Side-chain requirements of a minibinder against a DNA-binding protein from Pseudomonadota

The surface covered by the binder, on a DNA-binding protein from Pseudomonadota, comprised a serine-rich, basic loop near the amino terminus, the following helix, where glutamates flanked an alanine and a tyrosine, and the edge of a later helix. The target sequence, possibly one domain of the protein, was: MGDAALSSRKNLRREEASAYLREVYGIRLATATLAKMVTTGGGPRYYKANRSPLYPTDELDAWAQRHLGPLRSSSAECAIRG

The starting design was a helical minibinder of 69 residues: MSFAEWLFSQADKLEHKRLMRKAVEEGIKKFGSAEAFREYLREEAKKIKDSNKAAIIARALLIAEKIAN

All structures and effects on binding were computed rather than measured. Each variant was made from the best design so far, termed the incumbent, and compared with it.

1. A58I enlarged Ala58 in the binder's fourth helix, which had no assignable contacts because the starting design could not be placed reliably on the target. The mutation was predicted to be beneficial, and the variant became the incumbent. Ile58 lay against Glu16, Ala19, Tyr20 and Glu23 of the target, suggesting that a branched hydrophobic side chain filled space on this helical face that alanine left empty.

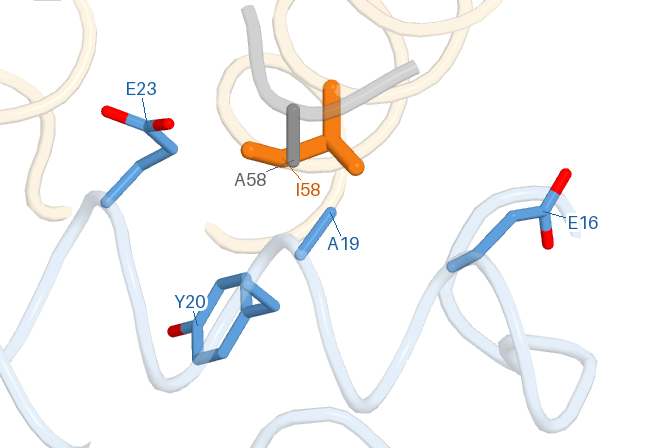
A58I beside target Glu16, Ala19, Tyr20 and Glu23, with the old side chain in gray, the new one in orange and target residues in blue. Each close-up shows one of several predicted models, with close polar atoms joined by dashes; a bond that most other predictions lack is treated as absent in the text.

2. D12W+L62W replaced the binder's loop residue Asp12, which formed a salt bridge with target Arg9, and its Leu62, which rested on target Glu15, Glu16 and Ala19. The pair was predicted to be severely damaging and was discarded. No dependable binding mode remained. Loss of the salt bridge or crowding by either tryptophan could have been responsible.

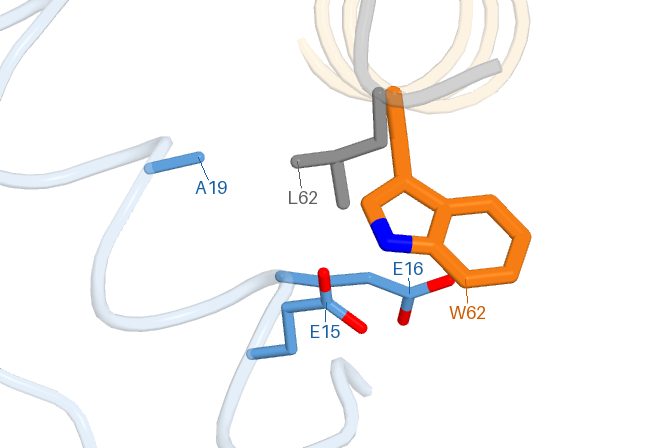
L62W, superimposed on the earlier design's pose, with target Glu15, Glu16 and Ala19.

3. S51Y altered Ser51, near the start of the binder's fourth helix, which touched and hydrogen-bonded to target Thr57. This mutation was expected to hurt greatly, so serine was kept. The binder no longer had a well-defined position, probably because an aromatic ring could not fit where a small hydroxyl had approached the target closely.

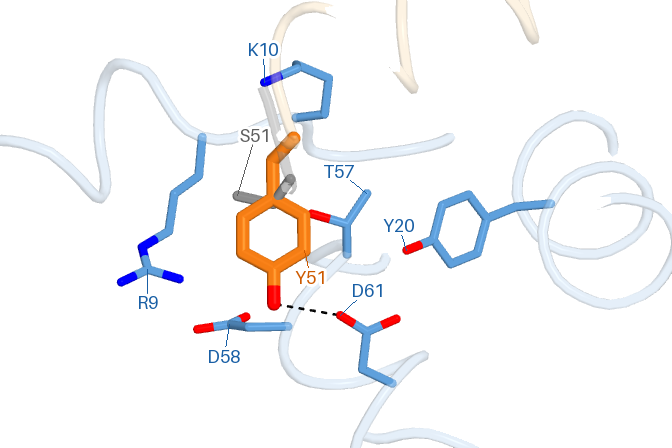
S51Y among target Arg9, Lys10, Tyr20, Thr57, Asp58 and Asp61.

4. K46Q+L61S changed two binder residues facing target Glu23: Lys46 in the third helix grazed it, and Leu61 in the fourth packed against it. The variant was predicted to be deleterious and was not retained. Gln46 remained marginal, Ser61 made no stable contact, and the binder shifted, losing contacts with target Arg9 while gaining polar ones with Ser7, Lys10 and Asp61. Removal of hydrophobic packing at position 61 seemed the likelier cause.

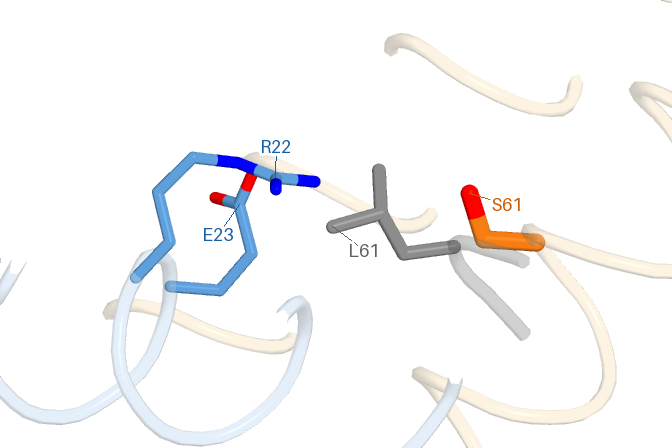
L61S beside target Arg22 and Glu23.

5. In R42Y+I58F, aromatic residues replaced the binder's third-helix Arg42, salt-bridged to target Glu23, and its Ile58, seated on target Glu16, Ala19, Tyr20 and Glu23. The predicted effect was strongly deleterious, and the incumbent stood. The complex could not be modelled with confidence. Phenylalanine may have been too large for the space beside target Ala19, although the tyrosine could also have contributed.

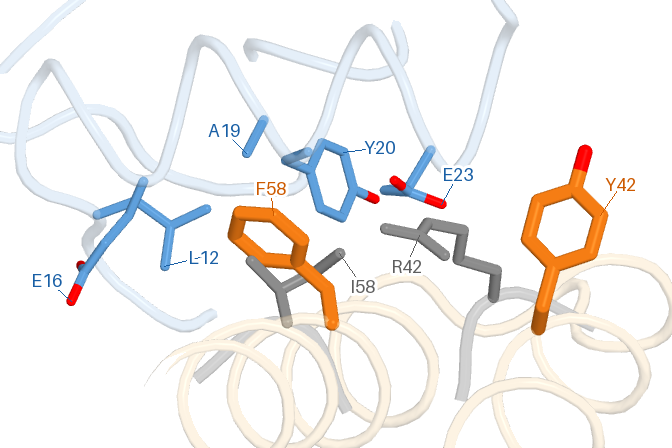
I58F and R42Y with target Leu12, Glu16, Ala19, Tyr20 and Glu23.

6. R42I+A55K exchanged the same arginine, the partner of target Glu23, along with fourth-helix Ala55, which lightly touched target Arg9 and Leu12. Predicted to be highly damaging, the combination was dropped. It yielded no reliable placement. A lysine beside the target's basic loop plausibly brought both crowding and repulsion, but its effect was not separated from that of the lost salt bridge.

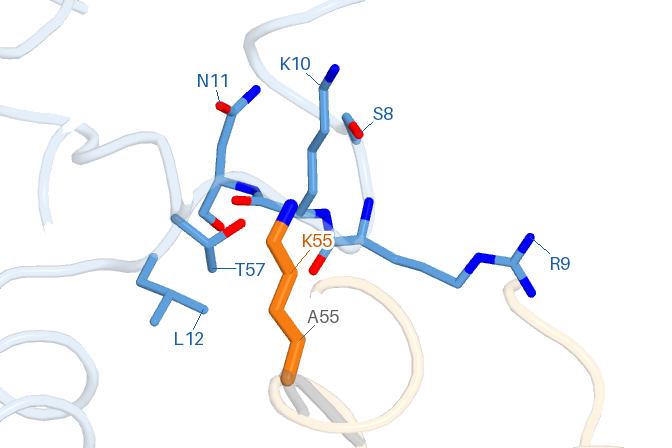
A55K, superimposed on the earlier design's pose, with target Ser8 through Leu12 and Thr57.

7. L62H+K66H placed histidines at the binder's Leu62, which contacted target Glu15, Glu16 and Ala19, and at Lys66, one helical turn further on, which paired with target Glu15. The variant was expected to hurt binding and was set aside. Its position on the target was uncertain. Histidine, being polar and mostly uncharged, presumably substituted poorly for leucine's hydrophobic surface, lysine's charge, or both.

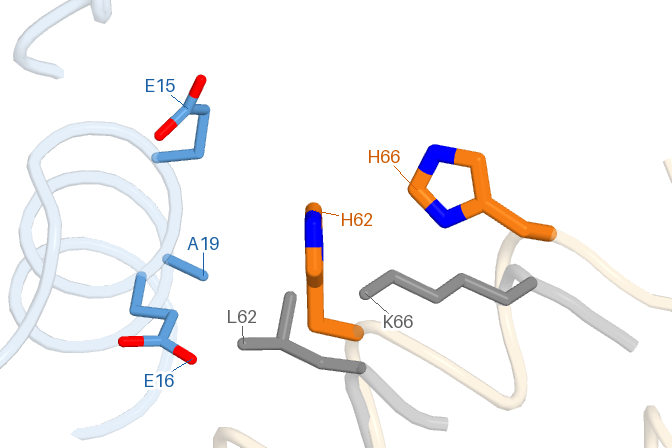
L62H and K66H with target Glu15, Glu16 and Ala19.

8. R59M acted on Arg59 of the binder's fourth helix, which hydrogen-bonded to the backbone of target Asn11 and formed a salt bridge with target Glu16. The mutation was predicted to be deleterious, and arginine stayed. Met59 still lay against Glu16 but made neither polar interaction, and the binder moved, giving up salt bridges to target Arg9 and Glu23 while gaining one to Lys10. The guanidinium group therefore appeared to help fix the binder's position.

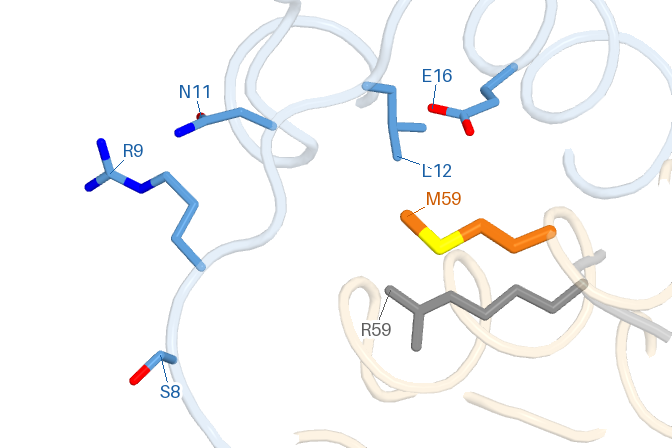
R59M with target Ser8, Arg9, Asn11, Leu12 and Glu16.

9. I58V+L61I shortened the binder's Ile58, on target Glu16, Ala19, Tyr20 and Glu23, and moved the branch point of its Leu61, also on Glu23. This pair was predicted to be advantageous and was carried forward. Val58 kept its predecessor's partners except Glu16, and Ile61 still met Glu23. Binder Glu15 now paired with target Lys10 and binder Ser51 bonded to target Asp61, while the bridge to target Arg9 disappeared. Together the mutations may have let the helix settle more comfortably.

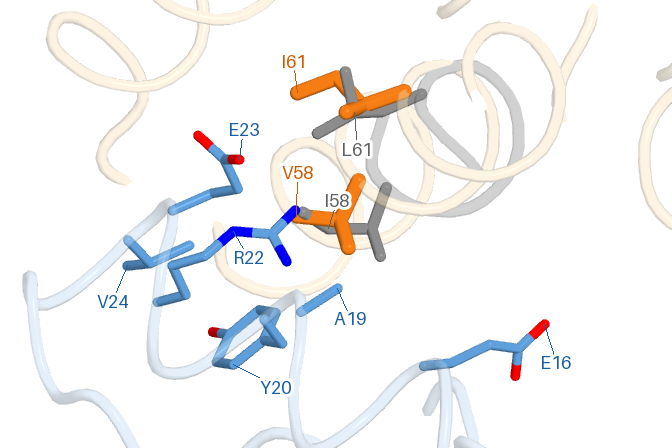
I58V and L61I with target Glu16, Ala19, Tyr20, Arg22, Glu23 and Val24.

10. A45L+N52D involved the binder's third-helix Ala45, which had no persistent contact, and fourth-helix Asn52, which hydrogen-bonded to target Thr57 and the backbone of target Ser8 and Lys10. The mutations were expected to help, and both entered the incumbent. Leu45 reached target Glu23, while Asp52 retained the bonds to Lys10 and Thr57 and also lay against target Arg9. Added hydrophobic contact and a negative charge beside the basic loop were both plausible explanations.

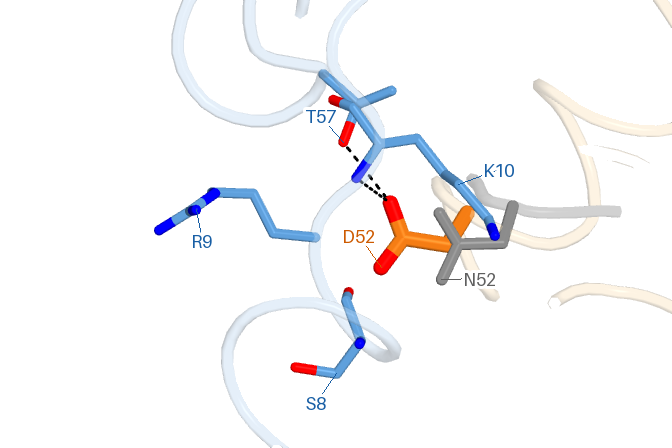
N52D with target Ser8, Arg9, Lys10 and Thr57.

11. E15Y+D52A removed two binder carboxylates: loop residue Glu15, paired with target Lys10, and Asp52, which engaged target Arg9, Lys10 and Thr57. The change was predicted to be roughly neutral, leaving the incumbent in place. Tyr15 leaned on target Ser8, Ala52 still touched Lys10, and binder Ser51 switched its hydrogen bond from target Asp61 to Thr57. These contacts may have offset the polar interactions lost.

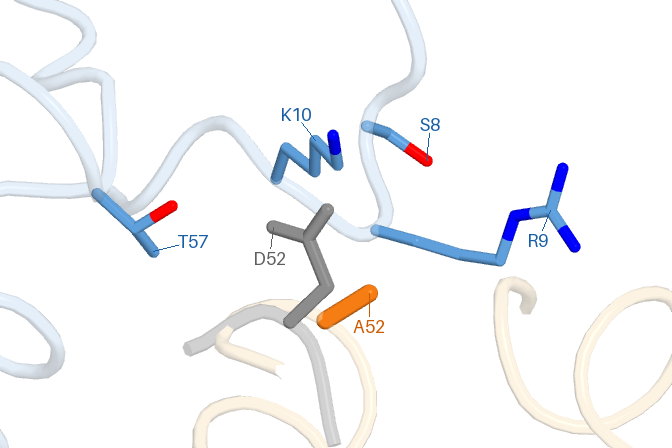
D52A with target Ser8, Arg9, Lys10 and Thr57.

12. I61A+K66M modified the binder's Ile61, which abutted target Glu23, and its Lys66, salt-bridged to target Glu15. The variant was predicted to be very damaging and was rejected. Neither new side chain held a lasting contact. Packing and charge pairing near the end of the fourth helix thus seemed important, though their shares could not be distinguished.

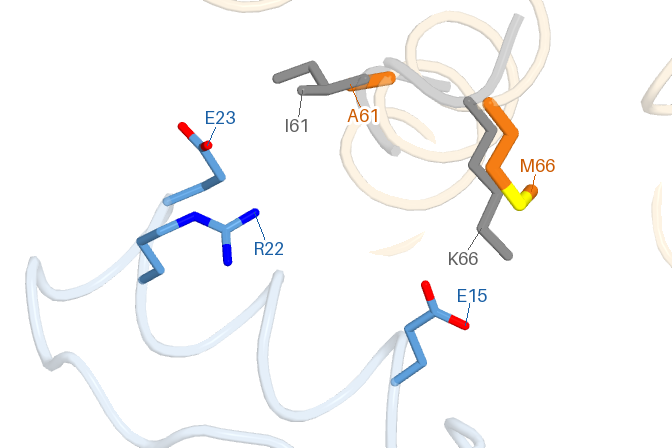
K66M and I61A with target Glu15, Arg22 and Glu23.

13. R42I+I56V replaced the binder's Arg42, paired with target Glu23 but close to the like-charged target Arg22, and its fourth-helix Ile56, which lay against target Lys10. The pair was expected to hurt substantially and was not kept. Ile42 only brushed Glu23, Val56 scarcely reached Lys10, and binder Val58 lost contact with Glu23. Reduced packing along the lysine side chain, the missing salt bridge, or both may have accounted for this.

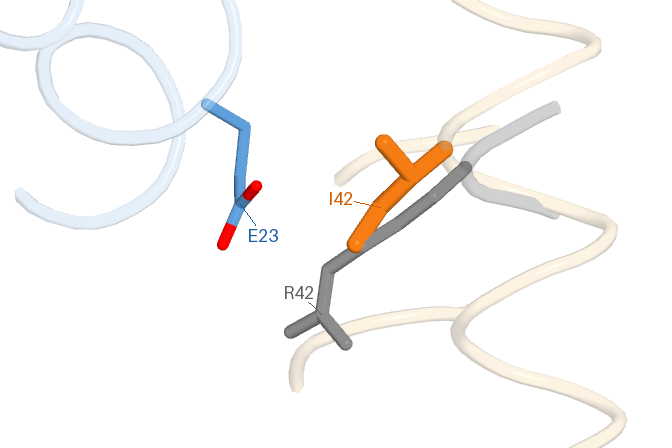
R42I beside target Glu23.

14. E15P+V58L+L62I changed the binder's Glu15, paired with target Lys10; its Val58, on target Ala19, Tyr20 and Glu23; and its Leu62, on target Glu15, Glu16 and Ala19. The incumbent was retained, as the variant was predicted to be strongly deleterious. No trustworthy arrangement of the complex emerged. Proline may have distorted the binder's loop, or altered size and branching may have spoiled the fit around target Ala19.

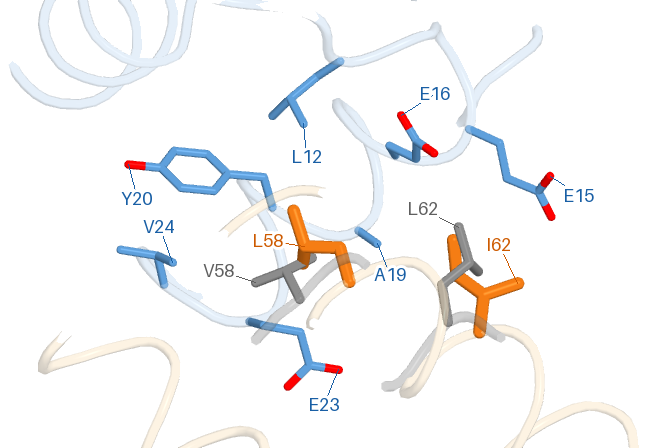
V58L and L62I with target Leu12, Glu15, Glu16, Ala19, Tyr20, Glu23 and Val24.

15. E15Q+R59N substituted neutral amides for the binder's Glu15, the partner of target Lys10, and its Arg59, which engaged target Glu16 and the Asn11 backbone while lying near Lys10. The result was predicted to be severely damaging, and neither mutation was adopted. Both salt bridges gave way to glancing contacts. Arg59 was probably the greater loss, since replacing it alone had been unfavorable, whereas variant 11 had tolerated the absence of binder Glu15.

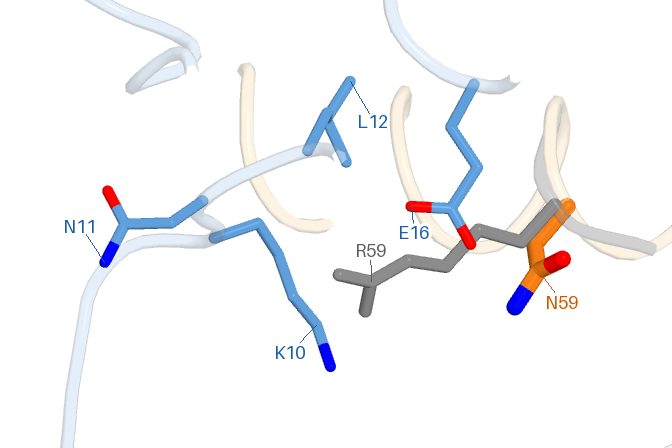
R59N with target Lys10, Asn11, Leu12 and Glu16.

16. F8M+E39R altered Phe8 in the binder's first helix and Glu39 in its third, neither of which consistently touched the target. The variant was predicted to be beneficial and became the incumbent. The new residues also stayed off the interface, although binder Ser51 gained a hydrogen bond to target Tyr20. Contacts at the mutated positions did not explain the result.

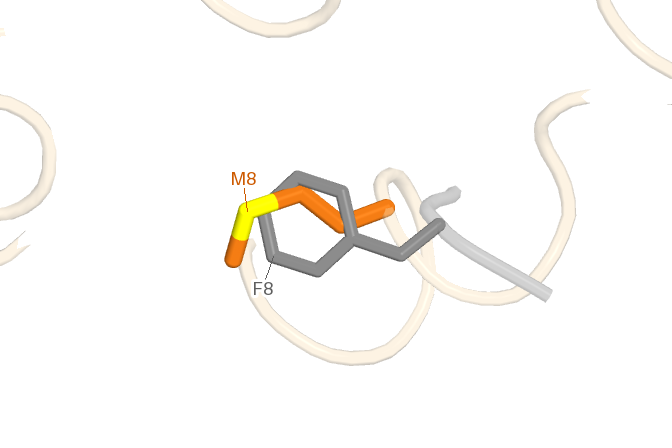
F8M, with no target residue near enough to be drawn.

17. A11G+R42I+E43R changed the binder's loop residue Ala11, which grazed target Lys10; its Arg42, paired with target Glu23 near target Arg22; and its Glu43, which had no regular partner. The combination was predicted to be advantageous and was adopted. Gly11 and Ile42 made only marginal contacts and Arg43 no stable one, so direct interactions offered little explanation. Relief of repulsion from Arg22 may have contributed. Arg42 was dispensable in this setting, which cast more suspicion on A55K and I56V in variants 6 and 13.

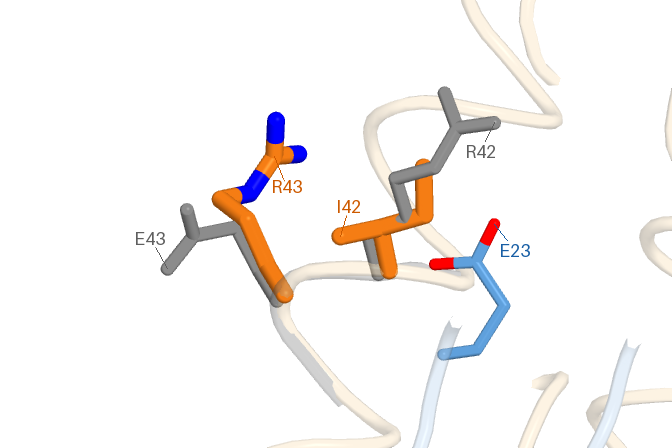
R42I and E43R beside target Glu23, with the old binder superimposed on the new pose.

18. D52S+R59P replaced the binder's Asp52, which contacted target Ser8, Arg9, Lys10 and Thr57, and its Arg59, bonded to target Glu16 and the Asn11 backbone. The variant was expected to hurt greatly and was discarded. Ser52 touched only Ser8, Pro59 touched only Glu16, and binder Ser51 and Ala55 lost their interactions with target Tyr20. Proline probably strained the helix as well as removing arginine's bonds, although serine could have added to the cost.

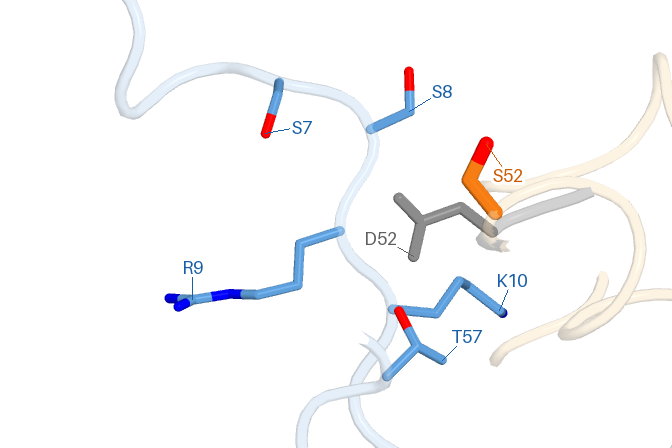
D52S with target Ser7, Ser8, Arg9, Lys10 and Thr57.

The best design was variant 17, which had a confidently modelled interface and was predicted to bind far better than the starting design. It carried F8M+A11G+E39R+R42I+E43R+A45L+N52D+A58V+L61I, giving the sequence: MSFAEWLMSQGDKLEHKRLMRKAVEEGIKKFGSAEAFRRYLIRELKKIKDSDKAAIIVRAILIAEKIAN

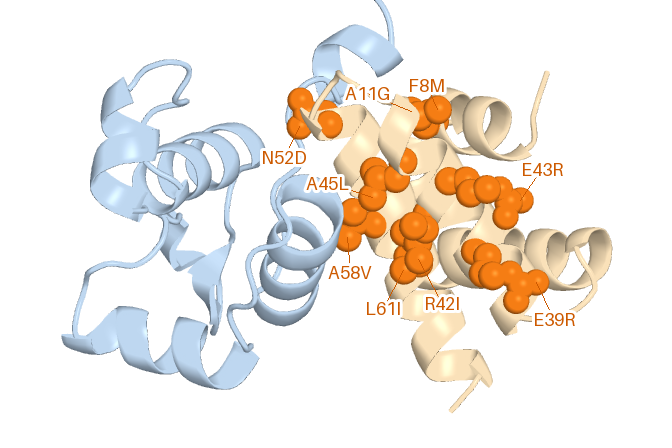
The final complex, with the target in pale blue, the binder in pale orange and side chains that differ from the start as orange spheres.

Overall, the predictions favored an interface carried by the binder's fourth helix, with modestly sized aliphatic residues at its center. Position 58 suited valine or isoleucine over target Ala19 and Tyr20. Around it, binder Ala55 fitted against target Lys10, Leu12 and Tyr20, binder Ile56 against target Lys10, and binder Leu62 against target Glu15 and Glu16. Leucine or isoleucine was preferred at position 61, and Leu45 from the third helix covered target Glu23 and Val24.

Around this center, the predictions favored complementary polar groups: binder Arg59 for target Glu16 and the Asn11 backbone, binder Lys66 for target Glu15, and the small binder Ser51 for target Tyr20 and Asp61. Binder Glu65 paired with target Arg22. The binder's Asp12, Glu15 and Asp52 surrounded target Lys10, although the last two could be exchanged together for tyrosine and alanine at little predicted cost. The predictions disfavored tyrosine at position 51 and loss of Arg59. On the less direct evidence of combined mutations, they also argued against bulky residues at 55, 58 and 62, shorter ones at 56 and 61, loss of charge at 66, and proline within the binding helix.